Editing an antibody Fv against a DUF721 domain-containing protein

The target is a DUF721 domain-containing protein from Comamonadaceae: MEAPYLAHFAERIGISNSLRIAIDDVLPIGIRAYVKAGPWDEGNWCLLAENNSVAAKLRQLQPTLEAHLRTKGWDIKSTRIKVVKTDNA

The starting Fv, numbered sequentially along each chain: VH: EVQLVESGGGVVQPGGSLRLSCVASGFSFSRFGMNWVRQAPGKGLEWVAFVFSYSGDTYYAESVRGRFTISRDDSKNTVFLQMDSLRPEDTAIYYCAKQHRYFIGYRGVHILDHWGQGTLVTVSS VL: QSALTQPASVSGSPGQSITISCTGTSSDIGSSDDISWYRQHPGEAPKAIIFDASKRPSGISNRFSGSKFGNTASLTISGLQAEDEADYYCAAFLFAGRWLFGGGTKVTVL

All structures and outcomes here are predicted by a model, not measured by experiment.

1. What does light-chain F95E + G97V do in CDR-L3? Result: it is predicted to bind more tightly and becomes the best design so far. F95 rests against target T71 and K72 at the end of a helix, whereas E95 forms a salt bridge with K72. V97 packs against T71, where glycine makes no lasting contact. Charge pairing and added packing could both help.

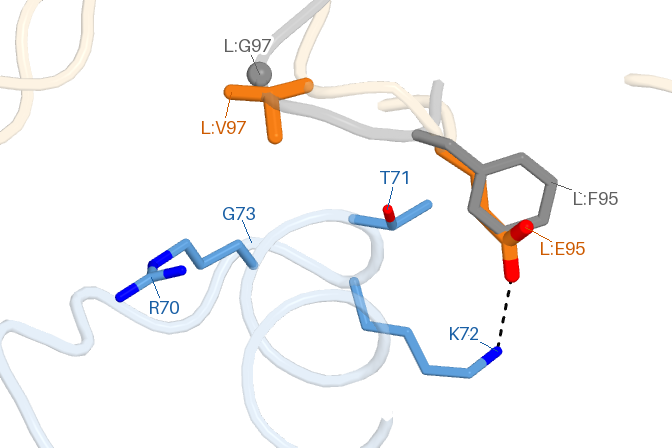
Light-chain F95E + G97V beside target R70, T71, K72 and G73, with old side chains gray, new ones orange and target residues blue. Each close-up shows one of several predicted models, with close polar atoms joined by dashes; a bond that most other predictions lack is treated as absent in the text.

2. How does heavy-chain Y54F + G105A with light-chain V97R fare? Result: it scores below the best design so far. F54 keeps the tyrosine's contacts, while A105 loses glycine's faint touch on target S18. R97 leaves target T71 to lie against R70 and G73, hydrogen-bonding to the R70 backbone. Light-chain A96 loses its backbone bond to T71 and F93 its contact with G73, while heavy-chain Y106 stops packing on S18. These losses may outweigh the new bond.

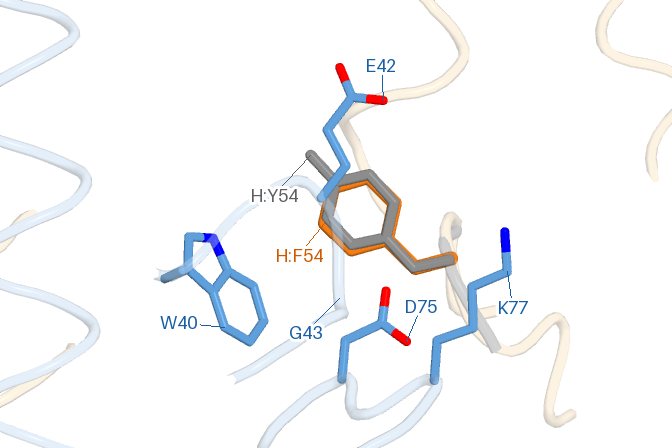
Heavy-chain Y54F with target W40, E42, G43, D75 and K77.

3. What follows from heavy-chain S55T with light-chain F93M? Result: a predicted loss, with no reliable placement on the target. S55 hydrogen-bonds to target D75 through both backbone and side chain, and F93 covers G73. Threonine's extra methyl may crowd those bonds, or flexible methionine may replace the ring poorly.

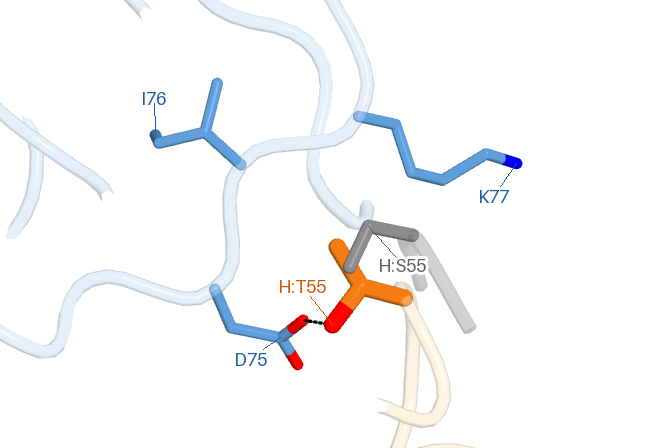
Heavy-chain S55T near target D75, I76 and K77.

4. What about heavy-chain Y54P + F103Y + G108D? Result: it is predicted to bind far more weakly, and its pose is uncertain. Y54 lies against target W40, E42, G43 and D75 and makes a backbone hydrogen bond to D75. Proline has neither an aromatic ring nor a backbone NH. The other edits bring polar groups toward target W74, which F103 packs against and G108 grazes, so any of the three could be costly.

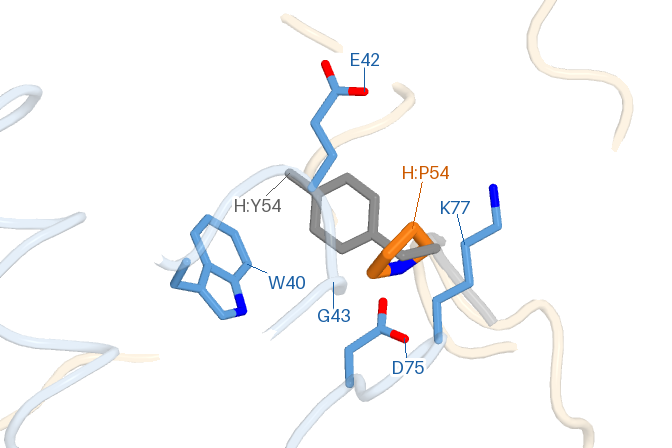
Heavy-chain Y54P, laid onto the earlier design's pose, with target W40, E42, G43, D75 and K77.

5. How does heavy-chain R31K + Y54E compare? Result: a large predicted loss, without a dependable pose. R31 hydrogen-bonds to target H8 and pairs with E11; lysine keeps the charge but offers fewer hydrogen-bond donors. E54 gives up the ring and would put an acid near target E42 and D75, a plausible source of repulsion.

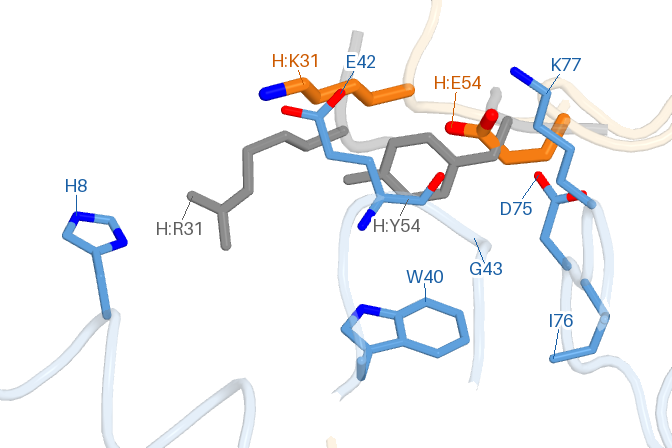
Heavy-chain Y54E + R31K with target H8, W40, E42, G43, D75, I76 and K77.

6. What happens with heavy-chain Y54K + F103I and light-chain F51Y? Result: it scores far below the best design so far, with no convincing pose. Lysine might complement the target's acids, but like proline and glutamate it lacks a flat face to set against W40. Isoleucine reshapes the side chain that meets target I15, S18 and W74, while framework F51 has no lasting contact to lose. The recurring absence of a ring at 54 is suggestive, though not isolated.

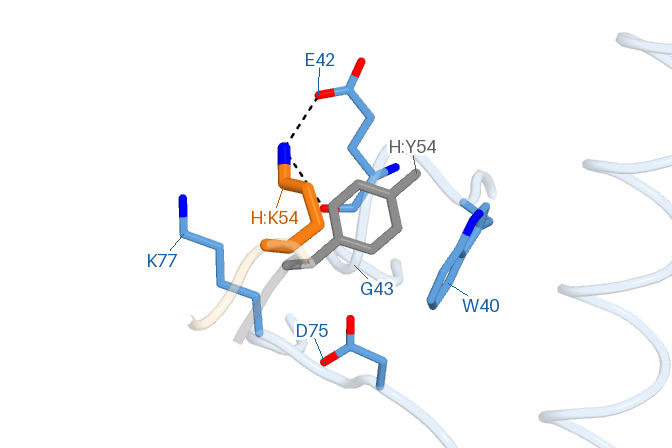
Heavy-chain Y54K with target W40, E42, G43, D75 and K77.

7. What is the effect of heavy-chain F52T + Y106F with light-chain F93Y? Result: it is predicted to destabilize the complex greatly, leaving the pose unresolved. F52 spans target G73, W74 and D75, a stretch that threonine is probably too small to cover. The other edits remove a hydroxyl from Y106, beside target N17, S18 and I21, and add one to F93, beside G73.

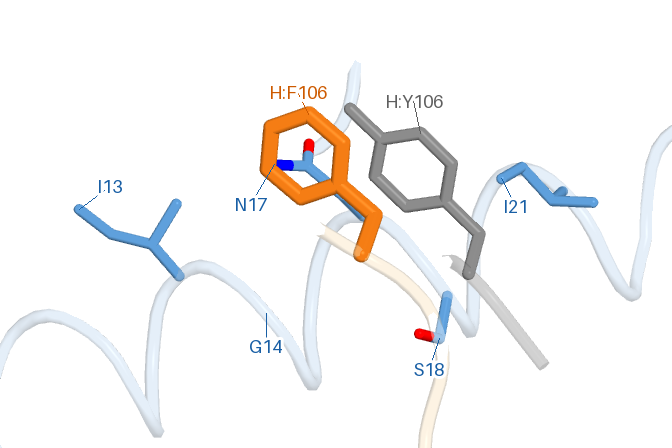
Heavy-chain Y106F with target I13, G14, N17, S18 and I21.

8. Where does heavy-chain F52S + D57E land? Result: another large predicted loss, with no trustworthy pose. Serine again removes the ring from the target's G73–D75 loop. Glutamate keeps the charge that pairs D57 with target R70, but its extra length may alter that salt bridge.

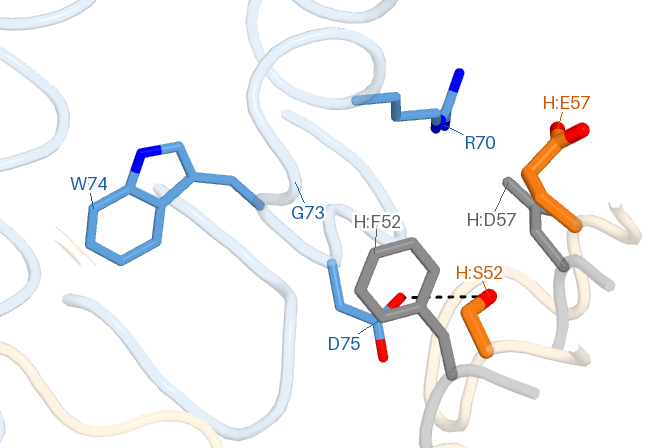
Heavy-chain F52S + D57E with target R70, G73, W74 and D75.

9. What does heavy-chain F103V + G108P do in CDR-H3? Result: it is predicted to bind far more tightly and becomes the best design so far. V103 gives up target I15 and S18 but stays on W74, and P108 packs against W74 where glycine only brushes it. Heavy-chain R101 moves from W74 to I15, H110 takes over its hydrogen bond to the G73 backbone, and R31 loses its salt bridge with E11. A stiffer loop fitted around the tryptophan may explain the gain, though neither edit is tested alone.

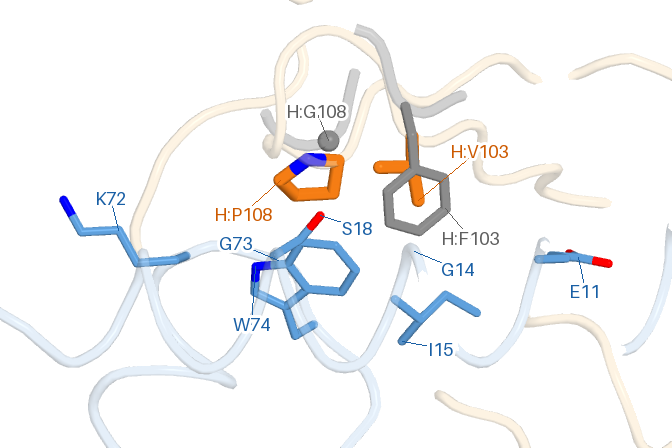
Heavy-chain F103V + G108P with target E11, G14, I15, S18, K72, G73 and W74.

10. How does heavy-chain S55E + H110S with light-chain A96L perform? Result: it is predicted to bind far more weakly, and cannot be placed reliably. E55 swaps a hydrogen-bond partner of target D75 for a like charge. Serine may not reach target G73 as H110 does, and leucine adds bulk where the A96 backbone meets target T71.

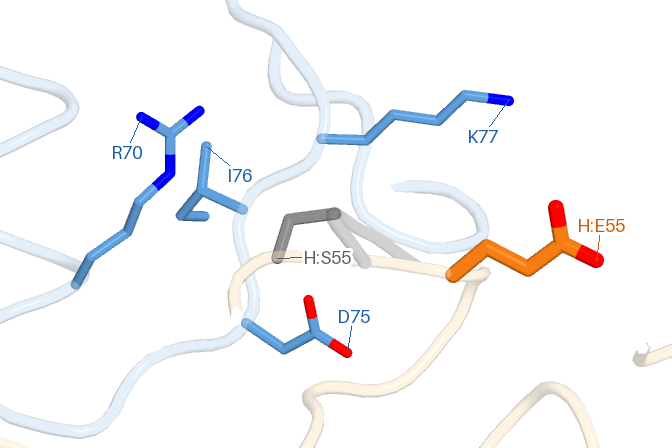
Heavy-chain S55E, laid onto the earlier design's pose, with target R70, D75, I76 and K77.

11. What comes of heavy-chain F52K + P108V? Result: a large predicted loss, with the pose in doubt. Lysine could in principle pair with target D75, yet this variant fares like the others lacking F52's ring. Valine remains nonpolar for target W74 but gives up proline's backbone restraint, which may also matter.

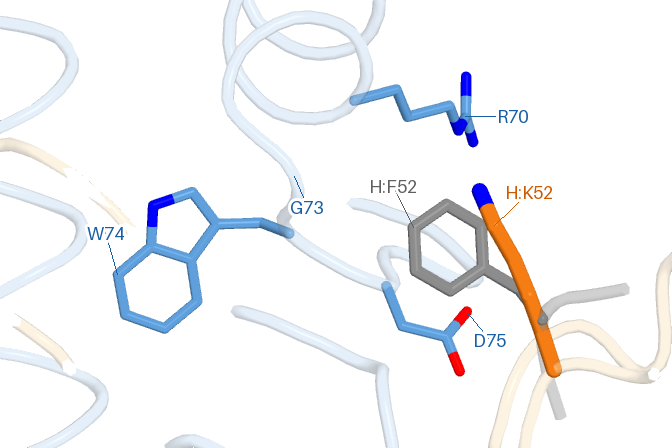
Heavy-chain F52K with target R70, G73, W74 and D75.

12. And heavy-chain Y54D + D57S? Result: it scores far below the best design so far and has no settled pose. Aspartate would replace the ring with a charge beside acidic target E42 and D75, while serine cannot form the salt bridge with R70. CDR-H2 thus probably loses two supports at once.

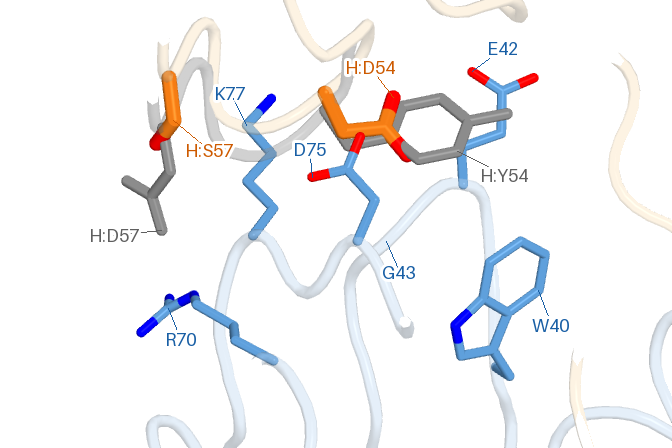
Heavy-chain Y54D + D57S with target W40, E42, G43, R70, D75 and K77.

13. What does heavy-chain G33S with light-chain S32Y change? Result: it is predicted to destabilize the complex. Neither original residue touches the target consistently; S33 now grazes D75, and Y32 still makes no lasting contact. Heavy-chain H110 stops packing on target G73, and light-chain V97 on T71. The effect seems indirect, and the contacts do not reveal its cause.

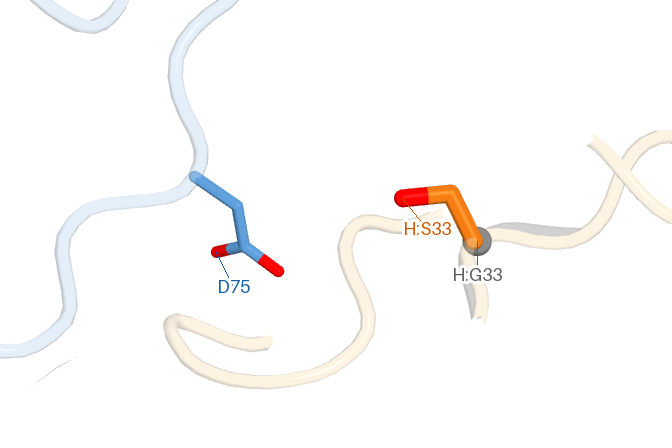
Heavy-chain G33S beside target D75.

14. How does heavy-chain S53G + R101M with light-chain A96G compare? Result: a predicted gain, making this the best design so far. M101 packs against target W74, whereas the arginine rests on I15. G53 loses serine's side-chain bond to target D75 but keeps the backbone bond, as G96 keeps its own to T71. Light-chain E95 gains packing on T71, and heavy-chain Y106 loses it on N17. Nonpolar methionine plausibly suits the tryptophan, but the glycines may contribute too.

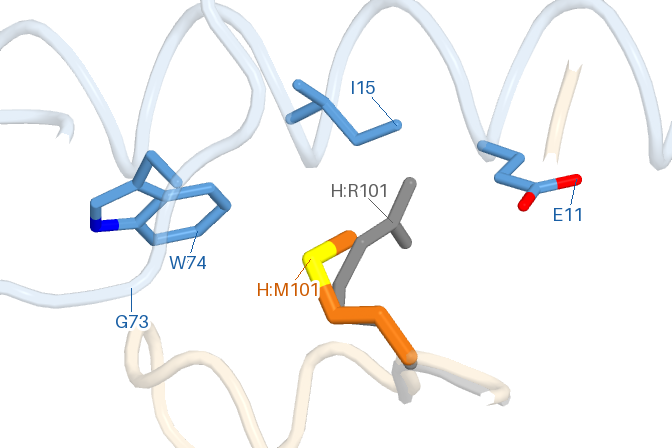
Heavy-chain R101M with target E11, I15, G73 and W74.

15. What does heavy-chain G53A + S55F do? Result: it is predicted to bind far more weakly. Both positions retain their backbone bonds to target D75, but F55 trades serine's side-chain bond for packing on R70. Heavy-chain F52 loses target G73 and W74, and light-chain E95 loses T71, although heavy-chain Y54 gains K77 and P108 gains G73. The added bulk may shift CDR-H2 off its seat.

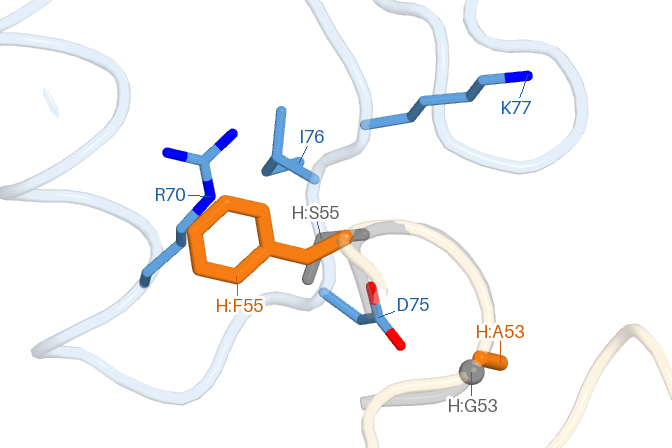
Heavy-chain S55F + G53A with target R70, D75, I76 and K77.

The best design overall comes from step 14. It combines heavy-chain S53G + R101M + F103V + G108P with light-chain F95E + A96G + G97V, and is predicted to bind far more tightly than the start, in a confidently modelled pose.

Its sequence: VH: EVQLVESGGGVVQPGGSLRLSCVASGFSFSRFGMNWVRQAPGKGLEWVAFVFGYSGDTYYAESVRGRFTISRDDSKNTVFLQMDSLRPEDTAIYYCAKQHMYVIGYRPVHILDHWGQGTLVTVSS VL: QSALTQPASVSGSPGQSITISCTGTSSDIGSSDDISWYRQHPGEAPKAIIFDASKRPSGISNRFSGSKFGNTASLTISGLQAEDEADYYCAAFLEGVRWLFGGGTKVTVL

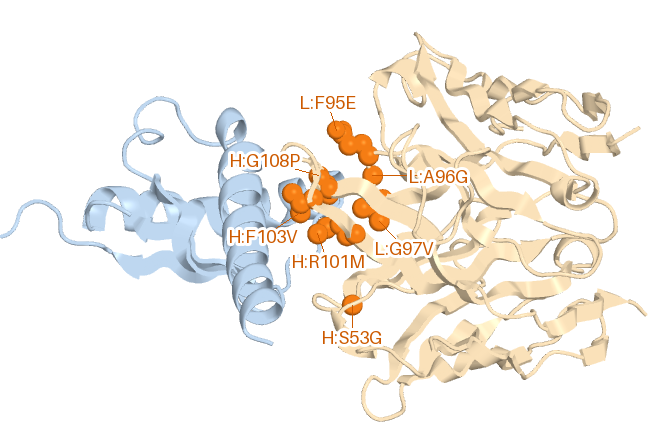
The whole final complex, with the target pale blue, the binder pale orange and side chains that differ from the start as orange spheres.

The predictions favor a binder that grips target R70 through D75, where a helix runs into a loop. In the heavy chain, they favor aromatic F52 across G73–D75 and Y54 against W40, E42 and G43. Target D75 takes backbone hydrogen bonds from positions 53 to 55, with a small residue at 53 and serine at 55, and R70 pairs with D57. Nonpolar M101, V103 and P108 gather around W74, while H110 bonds to the G73 backbone and Y106 rests on S18 and I21. In the light chain, they favor an acid at 95 for target K72, a small residue at 96 bonding to the T71 backbone, and valine at 97 against T71.

The predictions disfavor losing the rings at heavy-chain 52 and 54, placing acids beside target E42 and D75, and enlarging heavy-chain S55. Every step changes several residues, so these preferences are inferred from combinations.